Antibody Fv substitutions at the surface of YuzD

The target is YuzD, a disulfide oxidoreductase from Bacillales.

Target sequence: MGVKVTVYGSDVRCASCVNAPGSKETYEWIQAAIARKYGEKAAISYSYFDINRDDQPDADDTLLEQLQSDELFYPLVLVEEEIVGEGSPRLKPIYKALESHGIAEPSST

Starting Fv: VH: QVQLKQSGAELMKPGASVKISCKATGYTSDDLIMEWVKQRPGHGLEWIGEIYLDVDLINYNEKFKGKATLTADTSSNTAYMQLSSLTSEDSAVYYCARKVMASSGGILSFVFDFWGQGTSVTVSS VL: DIQLTQSPASLSASVGETVTITCRASGNIDNKLAWYQQKQGKSPQLLVYNANNLADGVPSRFSGSGSGTQYSLKINSLQPEDFGNYYCQHAGPFLSTFGGGTKLELK

This is the structural model for those sequences.
């Protein structure tokens, strides 16, 4: 069972959010960046939850409520239960959290 | 305002190595991504590779693997490129540039928004 | 890997003319295309990102357009400072490629 990376997002965009990246594009970018650093065989599992969907039993209801009330900002990124990014996630906190959960770069020779 | 300052021009002998620096000053974020680009006289721009300074993630154009080596000193926001086994084909101006995310209407891409002044490397024939 | 083909390779025009430079991608790049200007002896400068968005400080006489594999940079009413080289670029998170460039010269 691998380290969990979870993204909460929405396809709905505000009328004035001209420069914000899409949540699904952010999710795909994060997966690619993690695979680039730790390899595709790293023990990592990914989940994406849409904050506007109600048939997601594995989603955290508290986080959904916070995102729906603008207390938190999507795309929201977690490693296990730790929030490591919201709105505009960055790679350094994500990588740091993965390594704190035992993920390591492949050995170089 | 961000500035990228490169080290000065280099006159080199064939077979030698050279190390070029690029220092970011002014406003910079923790997510500095430094790009390297080659431009020979009468030629276009050719991407060499990049380094994500804060996370030490390095990506090369396959053509430059073995020729270029990218390193960085994150504490000083300085990137380095070493060129090895120099030949006349390596005579060029080398640019560093900052890569940033650029988004518009949900499209996420990347652009080089600030460029260094260039470093001329001349390899004697 | 995506390859970019610019045309024309060179172009002569007079001040006040309107010119168009094209960039063709070897596959769909979903508007993830930038344009750069490089004046003689200077570094490149960003003009357009995401196919049709002007970078800050770029005059409105520049415009980008296109989709899929076909993209264009249009310069209306050329000014003396617009002569130089133009490059299209596709940059992803881990790879980047430039077009071959277009030299815009004063007729």
């Amino acid at each position: 069972m691998g380290v969990k990376v979870t993204v909460y997002g929405s396809d709905v965009r505000c009328a004035s959010c001209v420069n914000a990246p899409g949540s699904k594009e952010t999710y795909e970018w994060i997966q690619a960046a993690i695979a680039r650093k730790y390899g595709e065989k790293a023990a990592i599992s990914y989940s994406y939850f849409d904050i506007n969907r109600d048939d997601q039993p594995d989603a955290d209801d508290t986080l959904l409520e916070q995102l729906q009330s603008d207390e938190l900002f999507y795309p929201l990124v977690l490693v296990e239960e730790e929030i490591v990014g919201e709105g505009s996630p960055r790679l350094k906190p994500i990588y740091k959290a993965l390594e704190s959960h035992g993920i390591a770069e492949p050995s170089s020779t | 305002q961000v500035q990228l300052k490169q080290s000065g021009a280099e006159l080199m002998k064939p077979g030698a190595s050279v190390k070029i620096s690029c220092k970011a000053t002014g406003y910079t974020s923790d997510d500095l991504i430094m790009e390297w680009v080659k431009q020979r006289p009468g030629h276009g721009l050719e991407w060499i590779g990049e380094i994500y300074l804060d996370v030490d993630l390095i990506n090369y154009n396959e053509k430059f693997k073995g020729k270029a080596t990218l390193t960085a000193d994150t504490s000083s926001n300085t990137a380095y490129m070493q060129l090895s086994s120099l030949t006349s084909e390596d005579s060029a101006v080398y640019y560093c540039a900052r890569k940033v995310m650029a988004s518009s209407g949900g499209i996420l891409s990347f652009v080089f928004d600030f460029w260094g002044q260039g470093t001329s490397v001349t390899v004697s024939s | 890997d995506i390859q970019l083909t610019q045309s024309p390779a060179s172009l002569s025009a007079s001040v006040g003319e309107t010119v168009t430079i094209t960039c063709r991608a070897s596959g769909n790049i979903d508007n993830k295309l930038a344009w750069y200007q490089q004046k003689q002896g200077k570094s490149p400068q960003l003009l357009v990102y995401n196919a049709n968005n002007l970078a800050d400080g770029v005059p409105s006489r520049f415009s980008g357009s296109g989709s899929g594999t076909q993209y264009s940079l249009k310069i209306n009413s050329l000014q003396p400072e617009d002569f130089g080289n133009y490059y299209c670029q596709h940059a992803g998170p881990f790879l980047s490629t430039f077009g071959g460039g277009t030299k815009l010269e004063l007729k």

The site combines a loop region (R13 and V18 to G22), a helical face (E25, W29, A32, A33, R36 and K37), and a patch where loop residue R90 leads into helical L91, K92 and Y95. Target residues have no prefix, while H: and L: mark the antibody's heavy and light chains, each numbered sequentially. All structures and binding outcomes here are computed, not measured. Each mutant is built on and compared with the baseline, the best design so far.

1. The first mutant combines H:G106Y and L:F94V. H:G106, in CDR-H3, grazes R13, A20 to G22 and E25, while L:F94, in CDR-L3, packs against A32, A33 and R36. The predicted verdict is strongly destabilizing for binding. No reliable pose emerges. Tyrosine may crowd a turn suited to glycine, or valine may cover too little of the helix.

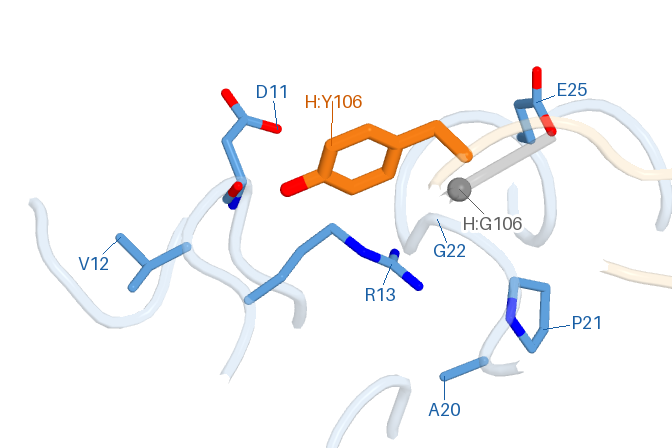
H:G106Y overlaid on the earlier pose near R13, A20 to G22 and E25, with the old residue gray, the new one orange and the target blue. Each close-up shows one of several predicted models, with close polar atoms joined by dashes; the text counts only contacts that most of the models share.

2. H:Y52H is paired with L:F94L. H:Y52, in CDR-H2, rests on L91, and L:F94 lies along A32, A33 and R36. This mutant is predicted to bind far more weakly than the baseline. Its placement is uncertain. Both substitutions reduce nonpolar surface, so either could loosen the packing.

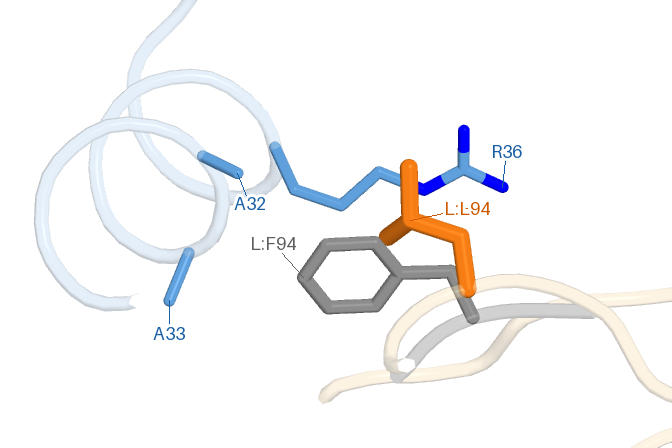
L:F94L overlaid on the earlier pose beside A32, A33 and R36.

3. Next come H:V55Q and H:S103W. H:V55, in CDR-H2, packs against L91, K92 and Y95, and its backbone hydrogen-bonds to K37. H:S103, in CDR-H3, hydrogen-bonds to the N19 backbone and rests on A20 and P21. The prediction is reduced binding. The model gives no dependable pose. Glutamine may be too polar for the valine's niche, or tryptophan too bulky for the serine's.

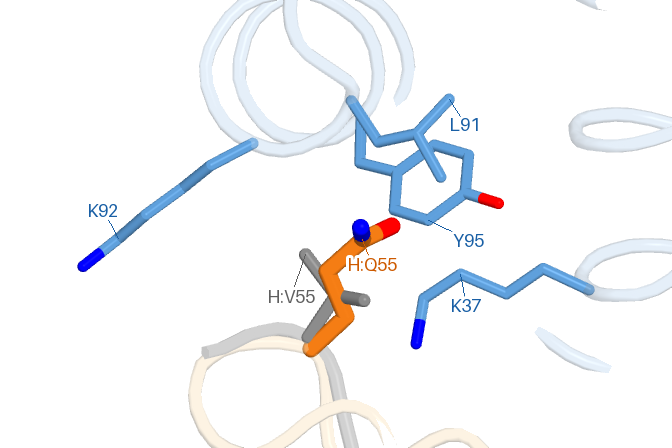
H:V55Q overlaid on the earlier pose among K37, L91, K92 and Y95.

4. This mutant carries H:L57Y and H:L108P. H:L57, in CDR-H2, leans on R36, while H:L108, in CDR-H3, packs on P21 and makes a backbone hydrogen bond to E25. Introducing the pair is expected to lower binding sharply. The complex cannot be placed with confidence. Proline has no amide hydrogen to donate, which could cost the bond to E25, though the larger tyrosine may also contribute.

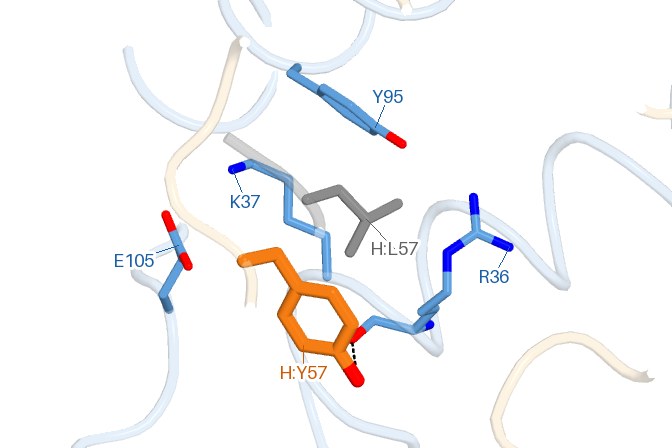
H:L57Y with R36, K37 and Y95.

5. H:D30N in CDR-H1 accompanies H:I107L in CDR-H3. The original residues only brush R90 and E25, respectively. The computed verdict is stabilizing for binding, and this becomes the baseline. Both new residues remain peripheral, but H:G106 gains a backbone-to-backbone hydrogen bond with G22, and L:K32 gains a salt bridge with E25. The benefit may therefore be indirect, arising from a shift in the loops.

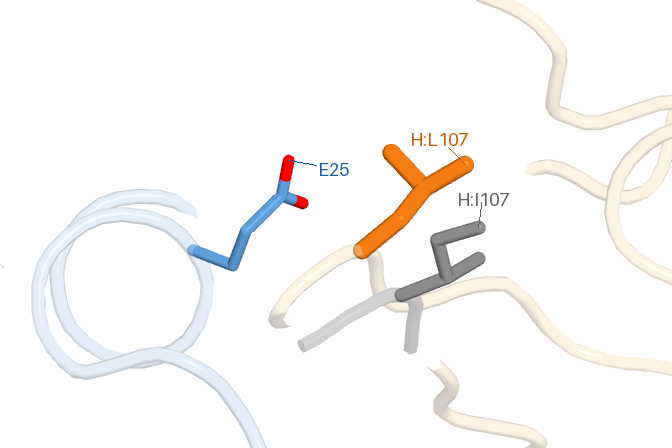
H:I107L beside E25.

6. H:S103I and H:L107D replace the serine bonded to the N19 backbone and the leucine grazing E25. The mutant is predicted to bind more weakly than the baseline. Isoleucine packs on N19, A20 and P21 but loses the hydrogen bond, and aspartate brings a negative charge close to E25. Both the missing hydroxyl and the repulsion are plausible causes.

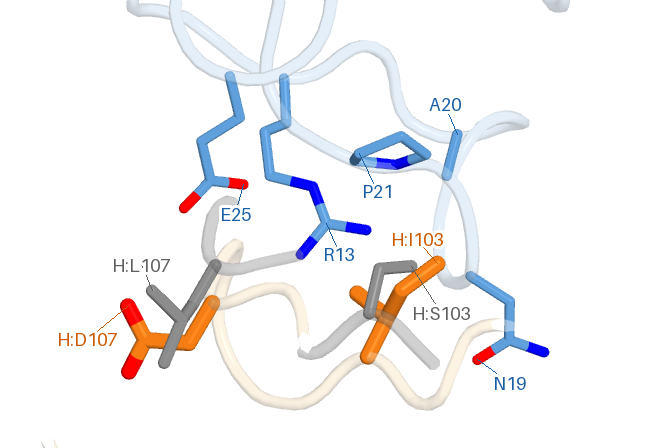
H:S103I and H:L107D with R13, N19 to P21 and E25.

7. H:A102Y and H:L107V both fall in CDR-H3, where the alanine has no steady contact and the leucine skims E25. The prediction is enhanced binding, and both are carried forward. Tyrosine packs on N19, while valine stays marginal. H:M101 now reaches P21, and H:S103 gains hydrogen bonds to R13 and, backbone to backbone, to N19. The two contacts gained in mutant 5 disappear, so a better seating of CDR-H3 seems to outweigh them.

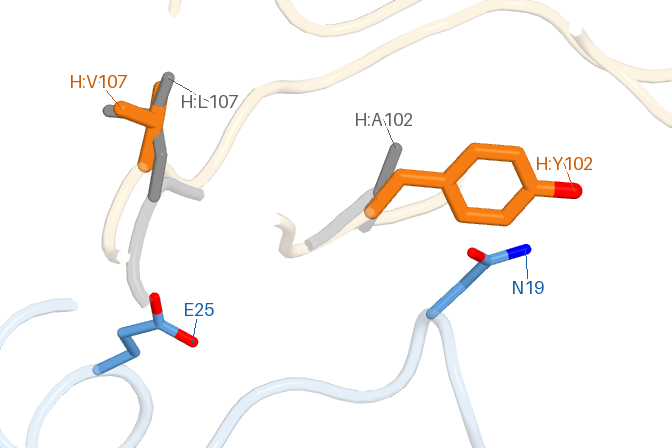
H:L107V and H:A102Y near E25 and N19, with the old binder overlaid on the new pose.

8. H:M101F changes the CDR-H3 methionine that packs against P21 and W29. Introducing it is expected to lower binding greatly. No trustworthy pose results. Both side chains are hydrophobic, so shape is the likely problem: methionine can bend between two rings where a rigid phenyl group may not fit.

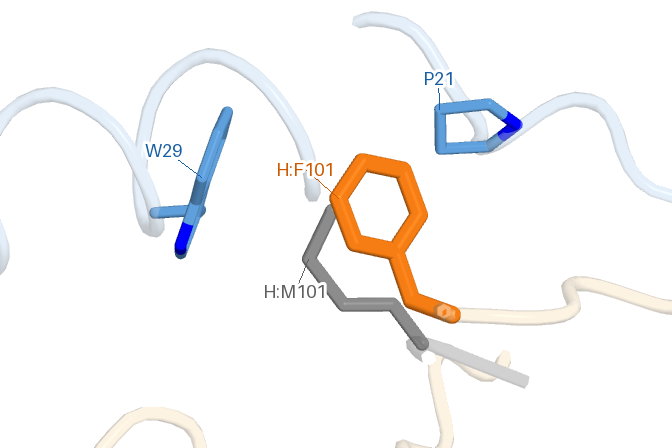
H:M101F with P21 and W29.

9. H:D54E lengthens a CDR-H2 aspartate that packs against K92 and forms a salt bridge with it. The predicted verdict is stabilizing for binding, giving a new baseline. Glutamate pairs with R90 instead, and H:D31 gains packing on L91. The extra methylene probably lets the same charge reach a better-placed partner.

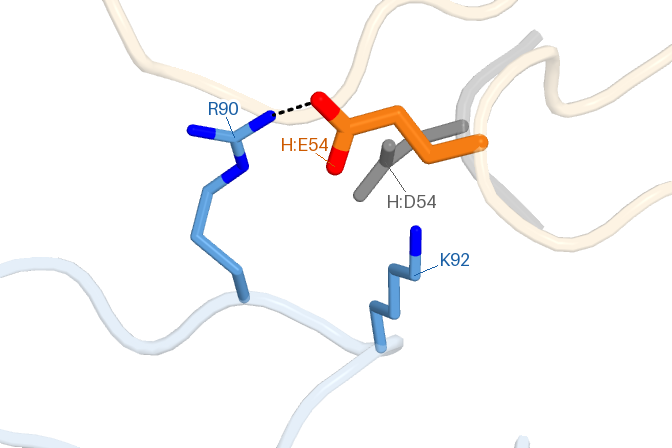
H:D54E with R90 and K92.

10. H:S103Y is combined with L:F94W. The serine now hydrogen-bonds to R13, E25 and N19, and the phenylalanine packs on W29, A32 and R36. This mutant is predicted to bind far more weakly than the baseline. Its pose is unresolved. Each substitution adds bulk at a closely engaged position, and either could force the surfaces apart.

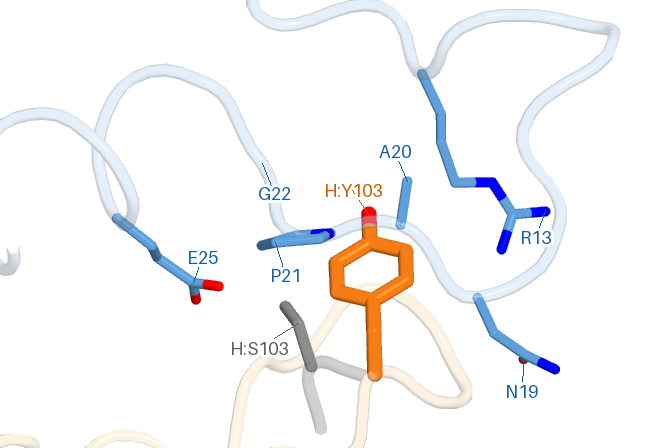
H:S103Y with R13, N19 to G22 and E25.

11. H:S103T adds one methyl group to the serine linking R13, E25 and N19. The prediction is greatly reduced binding. Threonine bonds to the N19 backbone and packs on A20 and P21, but the bonds to R13 and E25 are gone. H:Y102 also loses N19, and H:D31 loses L91. A hydroxyl alone appears insufficient: the network probably also needs serine's small size, consistent with the other substitutions here.

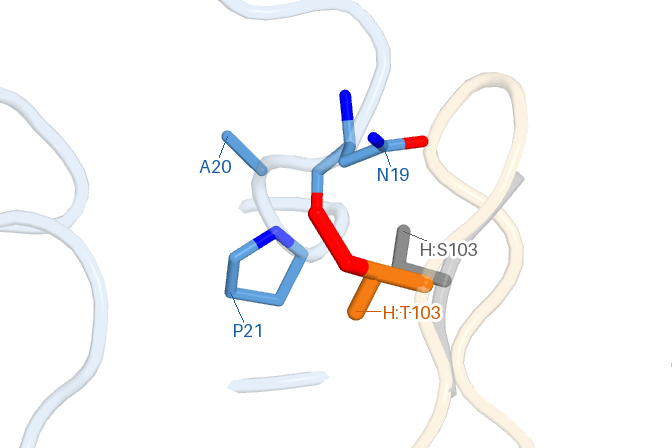
H:S103T beside N19, A20 and P21, with the old binder overlaid on the new pose.

12. H:D31Y replaces a CDR-H1 aspartate that forms a salt bridge with R90, hydrogen-bonds to the L91 backbone and packs against both residues. Introducing it is expected to lower binding severely. The model finds no convincing arrangement. Tyrosine removes the charge that complements R90, and its ring may also crowd the patch.

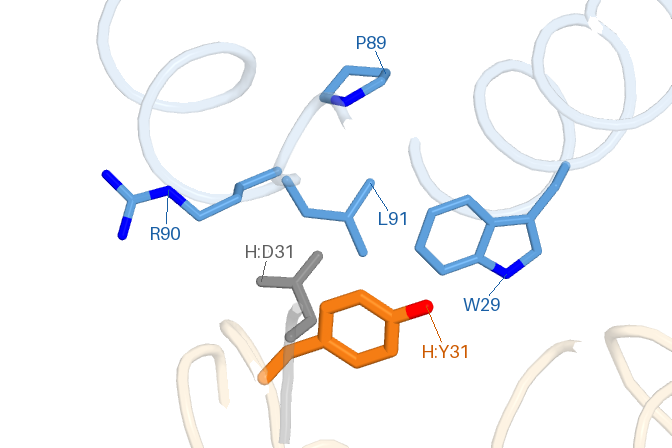
H:D31Y with W29, P89, R90 and L91.

13. L:Y49M is paired with L:S96G. The framework tyrosine hydrogen-bonds to N19, while the CDR-L3 serine has no steady contact. The computed verdict is stabilizing for binding, and both enter the baseline. Neither new residue steadily touches the target, but H:S103 gains another hydrogen bond to N19 through its backbone. The contacts explain this only partly; perhaps N19 is freed to engage CDR-H3.

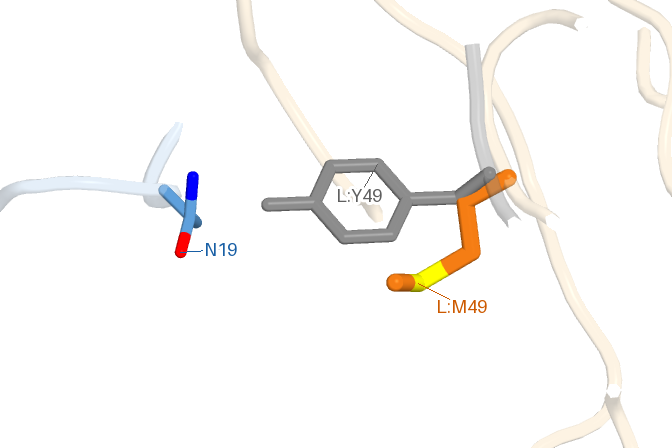
L:Y49M near N19.

14. H:S103E and H:L108F alter the serine bonded to R13, N19 and E25 and the leucine packed on P21 and E25. The mutant is predicted to bind far more weakly than the baseline. No pose is well supported. Glutamate could pair with R13, but it is larger than serine and may repel E25. The phenylalanine may add crowding.

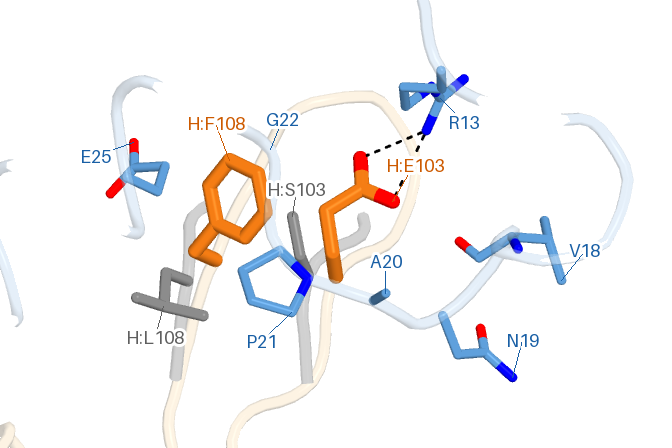
H:S103E and H:L108F with R13, V18 to G22 and E25.

15. H:S29F and H:D31N lie in CDR-H1, where the serine grazes R90 and the aspartate packs on it and forms a salt bridge. The prediction is reduced binding. Phenylalanine makes no steady contact, and asparagine only skims P89, R90 and L91. Since asparagine is close to aspartate in size, the lost charge is a likely cause, although the phenylalanine's effect cannot be separated.

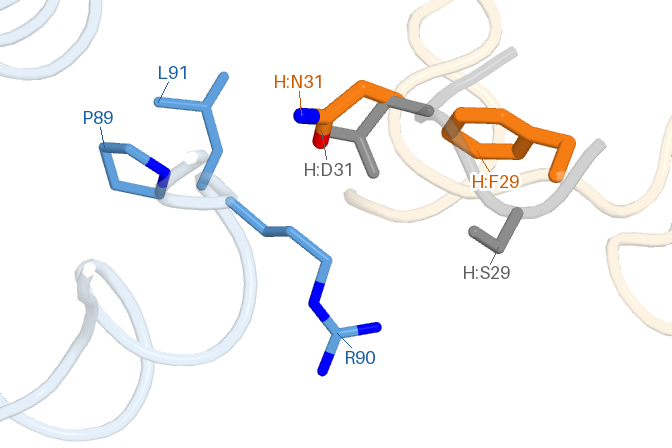
H:D31N and H:S29F near P89, R90 and L91.

16. L:F94E replaces the ring lying across W29, A32, A33 and R36. Introducing it is expected to lower binding sharply. The Fv has no reliable placement. Although R36 offers a positive charge, the surface is largely nonpolar and probably suits a carboxylate poorly. The mutants containing valine, leucine or tryptophan here also suggest a preference for phenylalanine, but each had a second substitution.

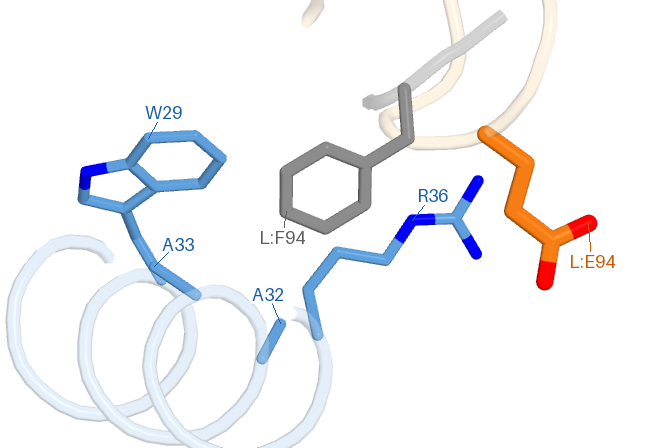
L:F94E overlaid on the earlier pose beside W29, A32, A33 and R36.

The best design is mutant 13, which carries H:D30N, H:D54E, H:A102Y, H:I107V, L:Y49M and L:S96G. It is predicted to bind far better than the starting Fv, and its interface is modelled with confidence.

Final Fv: VH: QVQLKQSGAELMKPGASVKISCKATGYTSNDLIMEWVKQRPGHGLEWIGEIYLEVDLINYNEKFKGKATLTADTSSNTAYMQLSSLTSEDSAVYYCARKVMYSSGGVLSFVFDFWGQGTSVTVSS VL: DIQLTQSPASLSASVGETVTITCRASGNIDNKLAWYQQKQGKSPQLLVMNANNLADGVPSRFSGSGSGTQYSLKINSLQPEDFGNYYCQHAGPFLGTFGGGTKLELK

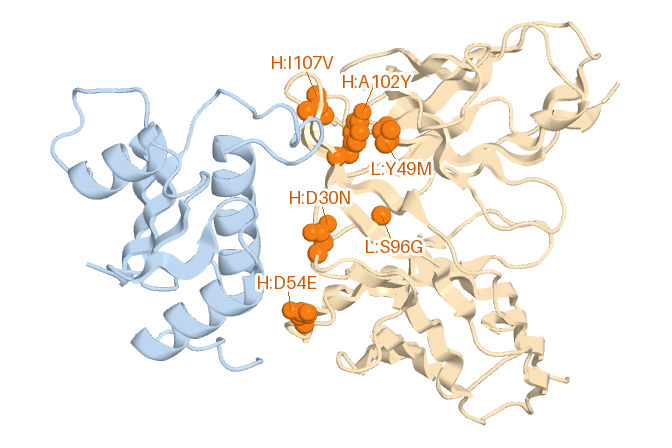
The final complex, with the target pale blue, the binder pale orange and side chains that differ from the start as orange spheres.

Against the target's loop region, the predictions favor serine at H:103, small enough to bond with R13, N19 and E25, beside a flexible methionine at H:101 that spans P21 and W29. On the helical face they favor phenylalanine at L:94. Around R90 they favor two acids, aspartate at H:31 and the longer glutamate at H:54. Hydrophobic packing by H:Y52, H:V55, H:L57, H:Y102, H:L108 and H:F110, together with a hydrogen bond from H:N59 to R36, completes the modelled interface, though none of these is tested alone.

The predictions argue against enlarging H:103, placing a rigid ring at H:101, neutralizing H:31, or putting an acid at L:94 or, less certainly, next to E25. They favor keeping the central contacts and adjusting the residues around them.